# Mutating a minibinder against peptidyl-prolyl cis-trans isomerase NIMA-interacting 1

The target is peptidyl-prolyl cis-trans isomerase NIMA-interacting 1.

Target sequence: MIRNFLNFLWNNTSLRFLIINTIIFAMDKVRCAHLLLKHTGSRNPVNRNTGMAVTRTKEEAVSEMKGYLEMLRKSDNLDQEFRRLATAKSECSSARKGGDLGFFDRNTMQKPFTEASFKLEVNEISDLVETDSGVHLIYRIA

Starting binder: DLDLASMSPEQRQTFFAILLLFGIRVALFFYERRRRGEDDDDEMVDDFMTQDYKIFRSQVRAAL

Predicted complex (target, then binder):
């Protein structure tokens, strides 16, 4: 009994992972907005704001998003222009909030989105980010 | 991957403990979203559910 309990404590990888998950729940959050363009390969290829199927290819989504990125990097007011563009063009339901996703931790979004988001400084915009959802631009609010 | 029939009683107990913790994580995620008035079905929800499953599966494999 006692030997088995000590061996359980000594080799309990489940407890270590539970502790790691608890620490992960307490990790810092970022607040970002995003602009999402979907394409025919997207996980859900429907514009959530119009209900219409998305017909553009991934290459077309990337080309269009590069145009938006170039425009945004020349902007005098990145916050305002990002939110306007996300409202007008984003195919995520967050478009109704200027693309604002609120605060999220490192375990909420897909890895490419998470990595790009947590590298940003406040008021900084990312390069193009591809996920299963489509092609994103990410702007850090907080 | 996750074959309950091949697990020992101790492994099954560990599996269901991890499952419960991840179920609580899901419940808290949706509770917070409802409190903020956010949609129940959007791209963040899709990402969260996918990531939660991947993390759950990784934790189970490491524990067993």

All structures and outcomes here are computed predictions, not laboratory measurements.

## Trial 1: E38→D and A62→Q

With the starting binder as the parent sequence, would E38→D and A62→Q tighten or loosen the predicted grip?

Result: Loosen it. Binder loop residue E38 grazes target K97 and L101, while A62 in helix 2 rests against target F17. Polar glutamine may suit that aromatic ring poorly, but the variant cannot be placed reliably. Neither mutation is kept.

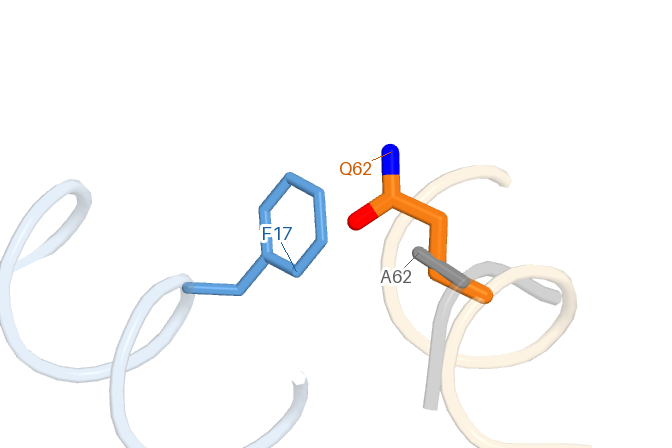
A62→Q near target F17, overlaid on the parent pose, with the old side chain gray, the new one orange and target residues blue. Each close-up shows one of several predicted models, with close polar atoms joined by dashes; the text follows the consensus of the predictions, so the two can differ.

## Trial 2: E43→D and Q59→E

Do E43→D and Q59→E improve the predicted affinity?

Result: No, predicted affinity drops, so the parent sequence stays. In binder helix 2, E43 forms salt bridges with target K38 and R48, and Q59 lies against target F17. The new contacts are uncertain, but aspartate may be too short for those bridges, and glutamate may put charge against a hydrophobic ring.

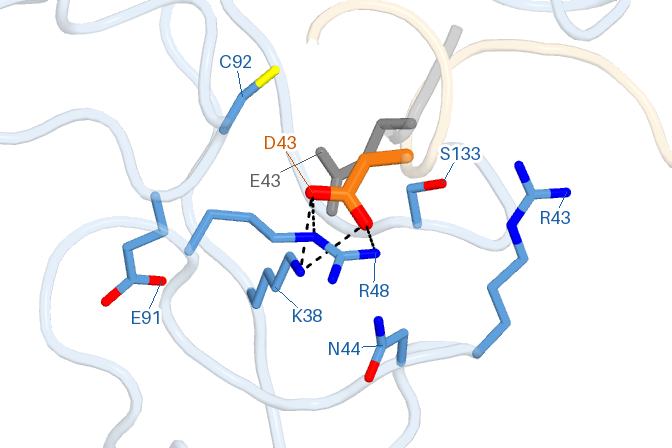
E43→D with target K38, R43, R48 and C92.

## Trial 3: D42→L and Q59→D

Is D42→L with Q59→D a predicted upgrade?

Result: No, a downgrade, and both are dropped. Binder loop residue D42 brushes target R48 and S93. Leucine removes an acid near a basic patch, while aspartate at 59 may fit target F17 poorly. With no dependable pose, either could be responsible.

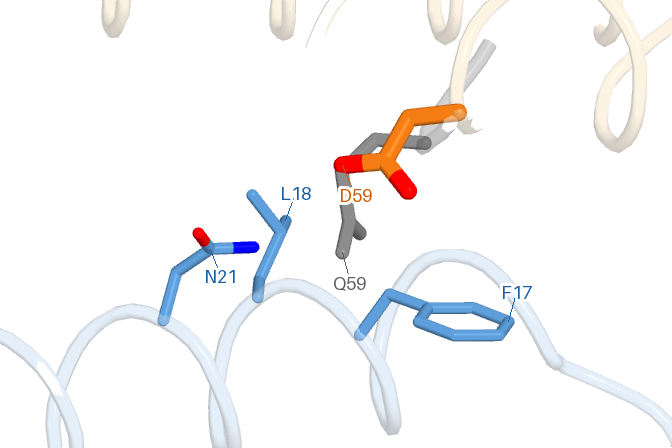
Q59→D overlaid on the parent pose, near target F17, L18 and N21.

## Trial 4: E43→K and D47→N

Are E43→K and D47→N expected to let the binder engage the target more strongly?

Result: No, less strongly in the prediction. In helix 2, binder E43 pairs with target K38 and R48, and binder D47 with target R43. Reversing one charge and neutralizing the other probably forfeits these bridges, though the variant's placement is unresolved. The parent sequence stands.

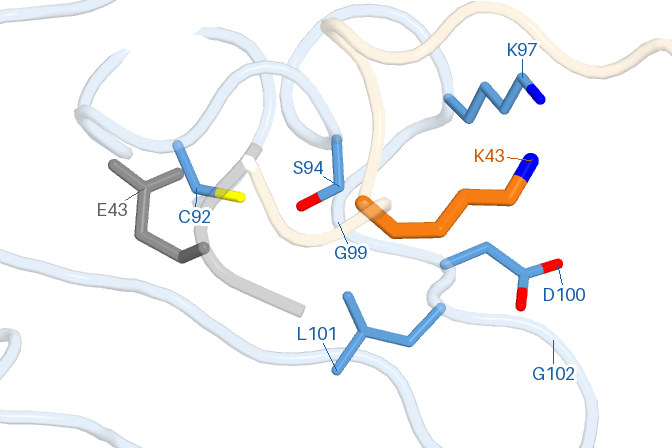
E43→K overlaid on the parent pose, with target C92, K97 and D100.

## Trial 5: R36→W and D46→W

Would R36→W and D46→W tighten or loosen the modelled grip?

Result: Loosen it, so neither is kept. Binder R36 in helix 1 skims target K97 and F103, and D46 in helix 2 bridges to target R48. No clear pose emerges, but tryptophan cannot replace a salt bridge, and its bulk may be hard to accommodate.

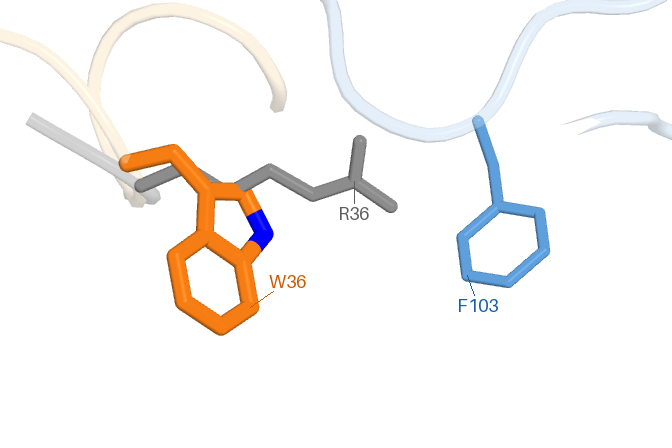
R36→W overlaid on the parent pose, beside target F103.

## Trial 6: A62→F and A63→Y

Does computed affinity improve with A62→F and A63→Y?

Result: No, computed affinity falls. At the end of binder helix 2, A62 sits against target F17 and A63 just reaches target T13. Aromatic rings might crowd this spot, although their contacts cannot be assigned. Both alanines stay.

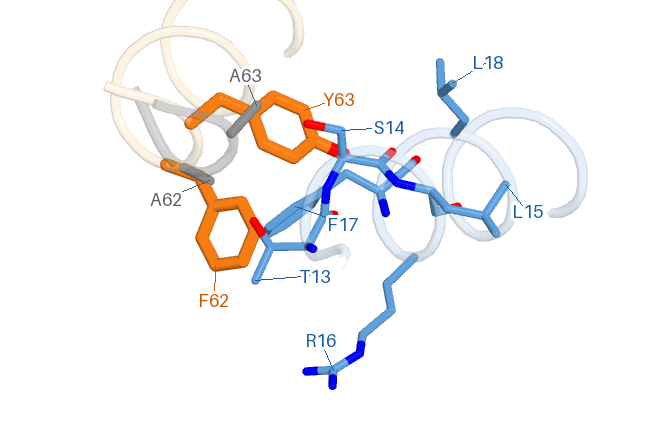
A62→F and A63→Y overlaid on the parent pose, near target T13, R16 and F17.

## Trial 7: E38→D and Q51→R

Is E38→D with Q51→R an expected upgrade?

Result: No, a downgrade, leaving the parent sequence unchanged. Binder E38 only skirts target K97 and L101, whereas Q51 in helix 2 lies against target M109 and Q110. Arginine may be unwelcome on a helix facing target arginines, but the pose is uncertain and E38→D could also contribute.

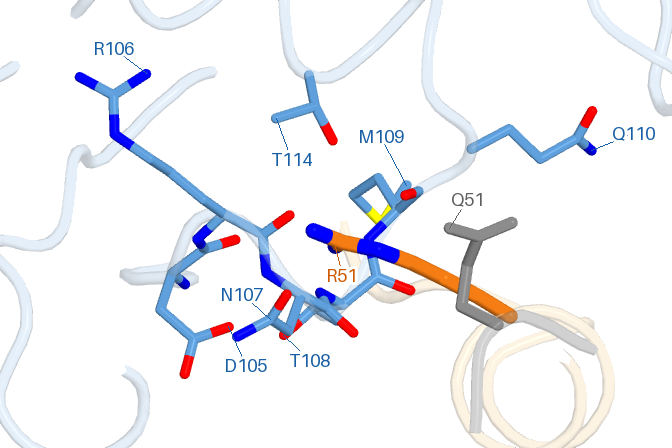
Q51→R overlaid on the parent pose, with target T108, M109 and Q110.

## Trial 8: F48→Y and Q59→Y

Will F48→Y and Q59→Y strengthen the predicted engagement?

Result: No, it is predicted to weaken, and both are discarded. Binder F48 in helix 2 nestles against target T108, their backbones hydrogen bonded, while Q59 meets target F17. An added hydroxyl at 48 or a ring at 59 could disturb these fits, but no reliable pose shows which.

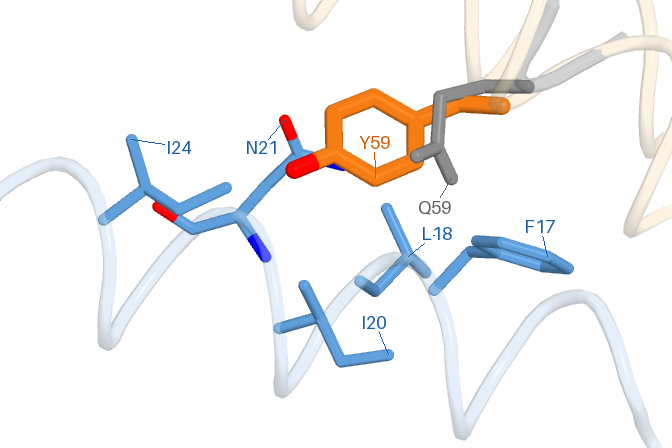
Q59→Y overlaid on the parent pose, near target F17, I20 and I24.

## Trial 9: T50→E and Q51→M

Would T50→E and Q51→M tighten or loosen the predicted grip?

Result: Tighten it, and both enter the parent sequence. In binder helix 2, T50 scarcely reaches target R43, whereas E50 forms a salt bridge with it and a hydrogen bond to target Q110. Binder M51 keeps glutamine's contacts with target M109 and Q110 and adds T108.

The charge pairing and broader packing plausibly outweigh the costs: E50 approaches the target's negative D132, and binder D47 loses its hydrogen bond to the Q110 side chain. Neither mutation can be credited alone.

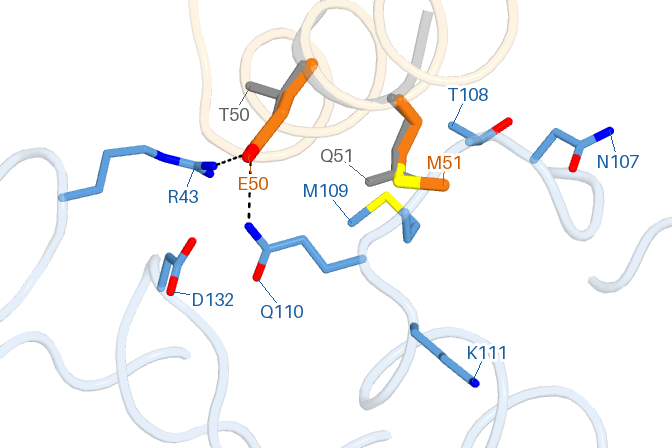
T50→E and Q51→M with target R43, T108, M109, Q110 and D132.

## Trial 10: R25→L and E43→D

Do R25→L and E43→D improve the modelled affinity?

Result: No, modelled affinity drops sharply, so neither is kept. Binder R25 in helix 1 donates a hydrogen bond to the target's N107 backbone, which leucine's side chain cannot do. Shortening binder E43 may also strain its bridges to target K38 and R48. The variant's contacts are unresolved.

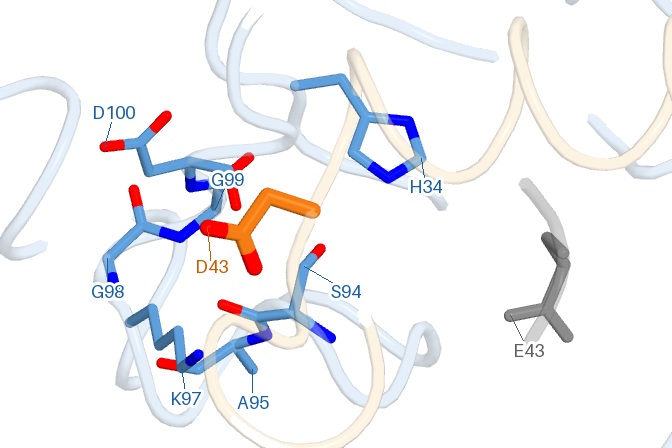
E43→D overlaid on the parent pose, with target H34, S94 and K97.

## Trial 11: R36→K and D42→Y

Is R36→K with D42→Y a predicted upgrade?

Result: No, a large downgrade, and the parent sequence stays. Binder R36 lightly touches target K97, and binder D42 now hydrogen bonds to target S93. Lysine preserves charge, so replacing the small loop acid with tyrosine seems the likelier problem, though no trustworthy pose supports this.

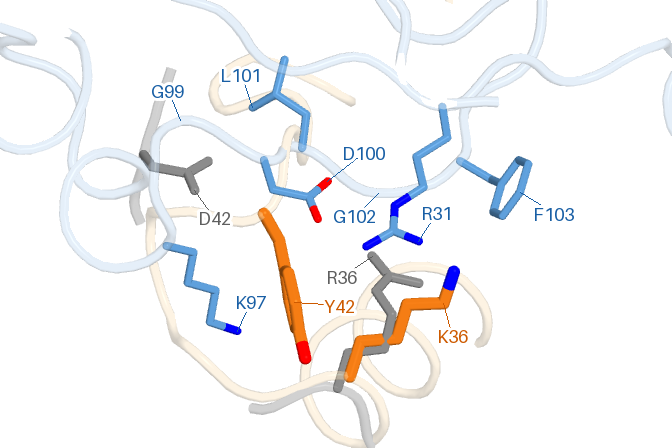
R36→K and D42→Y overlaid on the parent pose, with target K97, L101 and F103.

## Trial 12: E38→A and D47→E

Are E38→A and D47→E predicted to make the binder engage more strongly?

Result: No, far less strongly in the prediction. Binder E38 is peripheral, but D47 bridges to target R43, fits against M109 and Q110, and hydrogen bonds to the Q110 backbone. Glutamate's extra length may spoil that geometry, although the pose is uncertain and losing E38's charge could matter too. Both mutations are dropped.

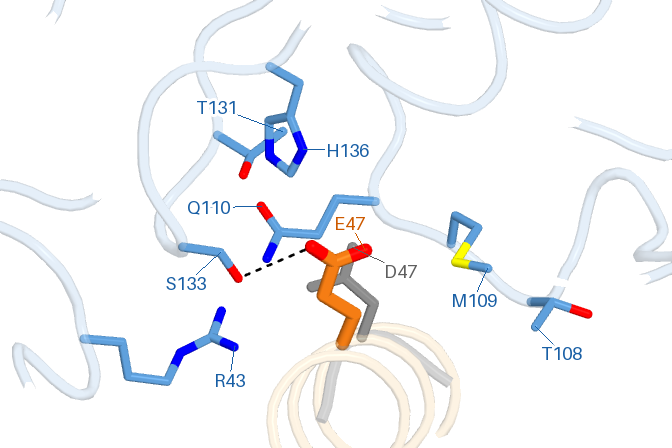
D47→E with target R43, M109 and Q110.

## Trial 13: R25→G and Q59→R

Would R25→G and Q59→R tighten or loosen the computed grip?

Result: Loosen it greatly, so the parent sequence stands. Glycine removes the binder side chain that reaches the target's N107 backbone and may destabilize helix 1. Binder Q59 has no consistent partner in this parent, and where its replacement would sit is unclear.

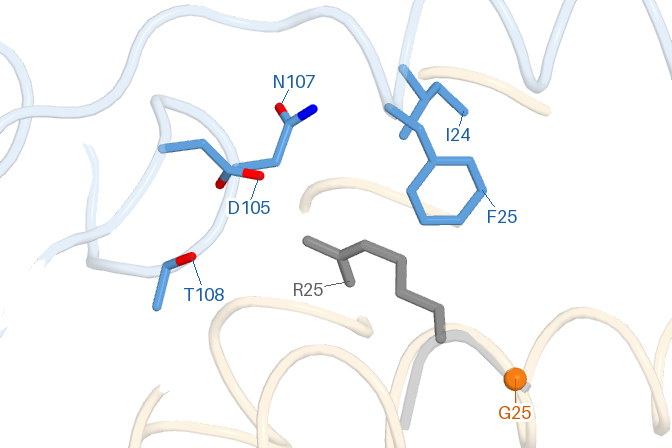
R25→G overlaid on the parent pose, near target F25, D105 and N107.

## Trial 14: L21→V and R25→L

Does predicted affinity improve with L21→V and R25→L?

Result: No, predicted affinity falls steeply, and neither is kept. Binder L21 in helix 1 has no persistent contact here, and the variant has no dependable pose. Every trial replacing binder R25 fares much worse, suggesting that its bond to target N107 matters, though it is never changed alone.

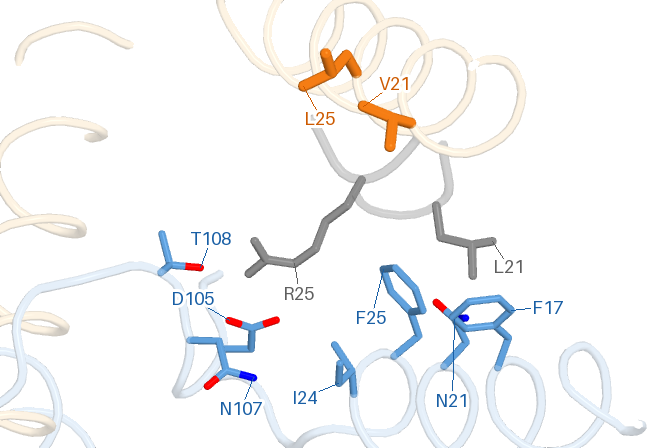
L21→V and R25→L overlaid on the parent pose, near target N21, F25 and N107.

## Trial 15: L28→S and S58→K

Is L28→S with S58→K an expected upgrade?

Result: Yes, an upgrade, and both join the parent sequence. Neither binder position, 28 in helix 1 or 58 in helix 2, holds a lasting target contact before or after. Binder R25 gains a salt bridge to target D105, so the benefit may be indirect; the mutated residues' own contacts do not explain it.

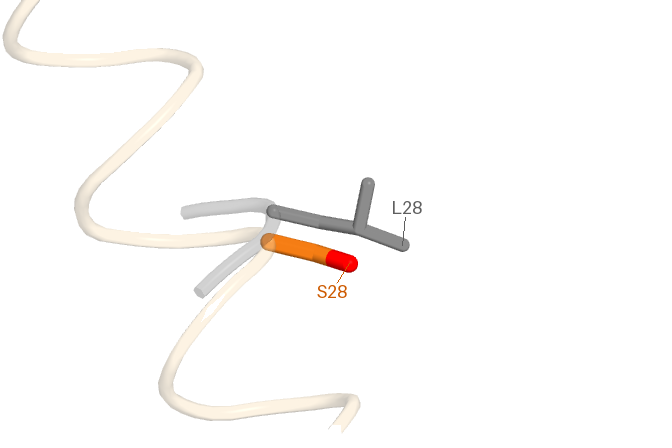
L28→S, with no target residue close enough to draw.

## Trial 16: D52→N and I55→L

Will D52→N and I55→L strengthen the modelled engagement?

Result: Yes, it is predicted to be far stronger, and both are carried forward. In binder helix 2, D52 has no regular partner, while N52 brushes target N107. Leucine at 55 rests against N107, as isoleucine does, and binder D39 loses its hydrogen bond to target S93. These modest shifts hardly explain the gain, though removing an unpaired charge may make it cheaper to shed water at the interface.

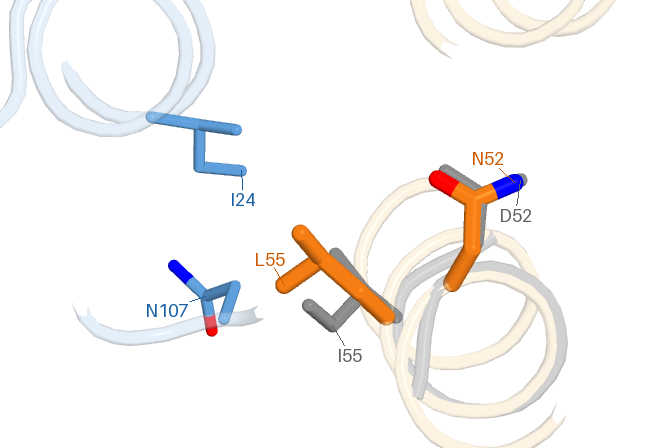
D52→N and I55→L with target I24 and N107.

## Trial 17: F16→M and M51→L

Would F16→M and M51→L tighten or loosen the predicted grip?

Result: Loosen it greatly, so neither is kept. In binder helix 1, M16 loses phenylalanine's light touch on target F5. Binder L51 meets target N107 instead of methionine's partners, T108 and Q110, and E50 loses its hydrogen bond to Q110.

Binder L21 and R25 also leave target F25, while binder I18 and F22 pick up target L15 and L18, and D39 regains its bond to target S93. This suggests a shift into a poorer fit, which either mutation could cause.

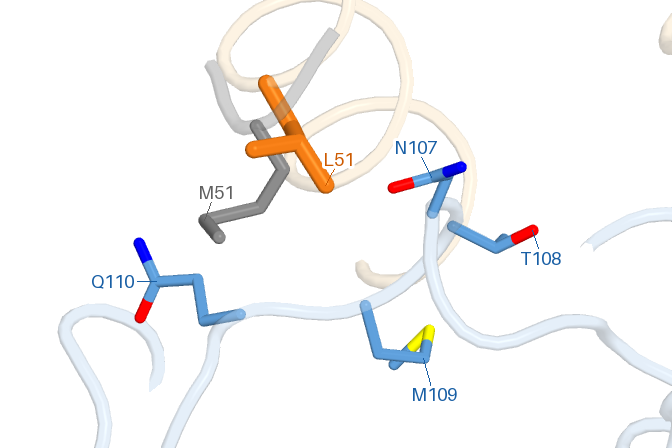
M51→L with target N107, T108, M109 and Q110.

## Trial 18: E32→D and L55→I

Do E32→D and L55→I improve the computed affinity?

Result: No, computed affinity is about steady, and the parent sequence stays. Neither acid at binder position 32 in helix 1 contacts the target consistently, and both isomers at 55 lie against target N107. Binder N52 gains a hydrogen bond to the N107 backbone, while L21 and M51 lose their packing with target F25 and T108, respectively. Tolerance of isoleucine hints that D52→N matters more in trial 16, although E32→D clouds the comparison.

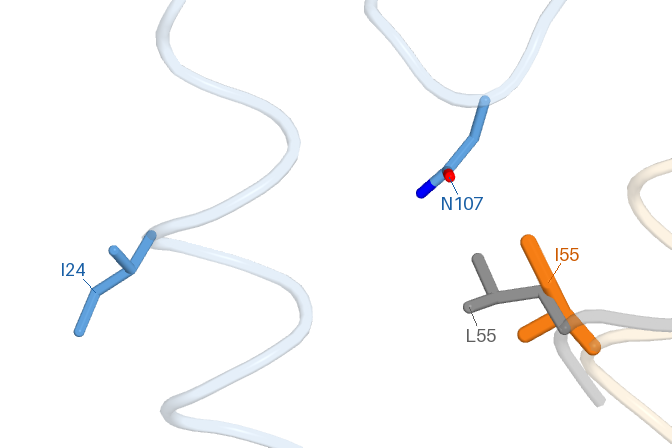
L55→I with target I24 and N107.

## Trial 19: E43→D and F48→V

Is E43→D with F48→V a predicted upgrade?

Result: No, a large downgrade, and both are dropped. Binder E43 bridges to target K38 and R48 and lies against L36 and S133, while binder F48 holds target T108. The variant cannot be placed with confidence, but aspartate may fall short, and valine, smaller and less suited to helices, may unsettle the T108 contact.

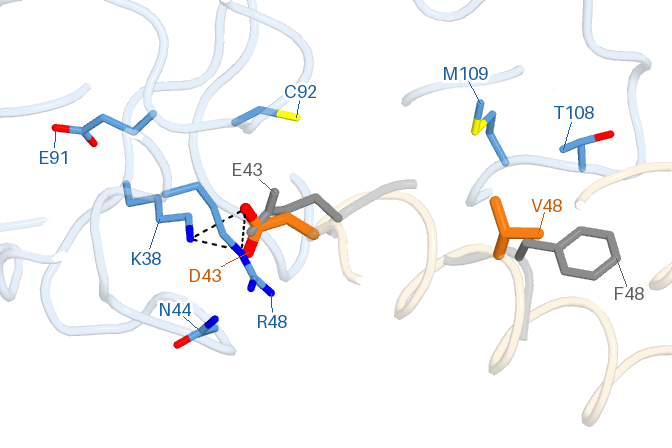
E43→D and F48→V with target K38, R48, T108 and M109.

## What this target wants from a binder

The best design comes from trial 16, carries L28→S, T50→E, Q51→M, D52→N, I55→L and S58→K, and is predicted to bind far better than the start.

Final binder: DLDLASMSPEQRQTFFAILLLFGIRVASFFYERRRRGEDDDDEMVDDFMEMNYKLFRKQVRAAL

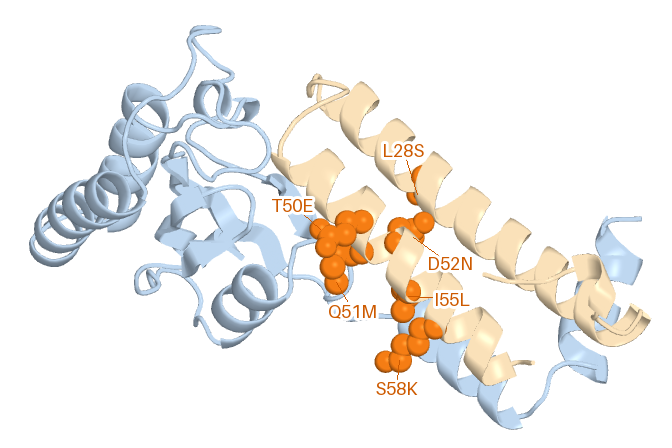
The whole final complex, with the target pale blue, the binder pale orange and side chains that differ from the start as orange spheres.

The predictions favor acids along the binder's loop and helix 2, facing the target's basic residues. Binder D39 pairs with target R96, D41 and D46 with target R48, E43 with target K38 and R48, and D47 and E50 with target R43. Length appears to matter as well as charge, with glutamate favored at 43 and aspartate at 47.

Along the target's N107–Q110 loop, they favor hydrophobic side chains, namely binder M44, F48, M51 and leucine or isoleucine at 55, with neutral asparagine at 52. In helix 1 they favor arginine at 25, which reaches target F25, D105 and N107, and nonpolar neighbors against target F5, F17 and F25.

Because mutations come in pairs, individual preferences remain inferences. Still, the predictions argue against removing or resizing the interface acids, replacing binder R25 or F48, placing charge at 59, or adding bulk at 42, 62 and 63.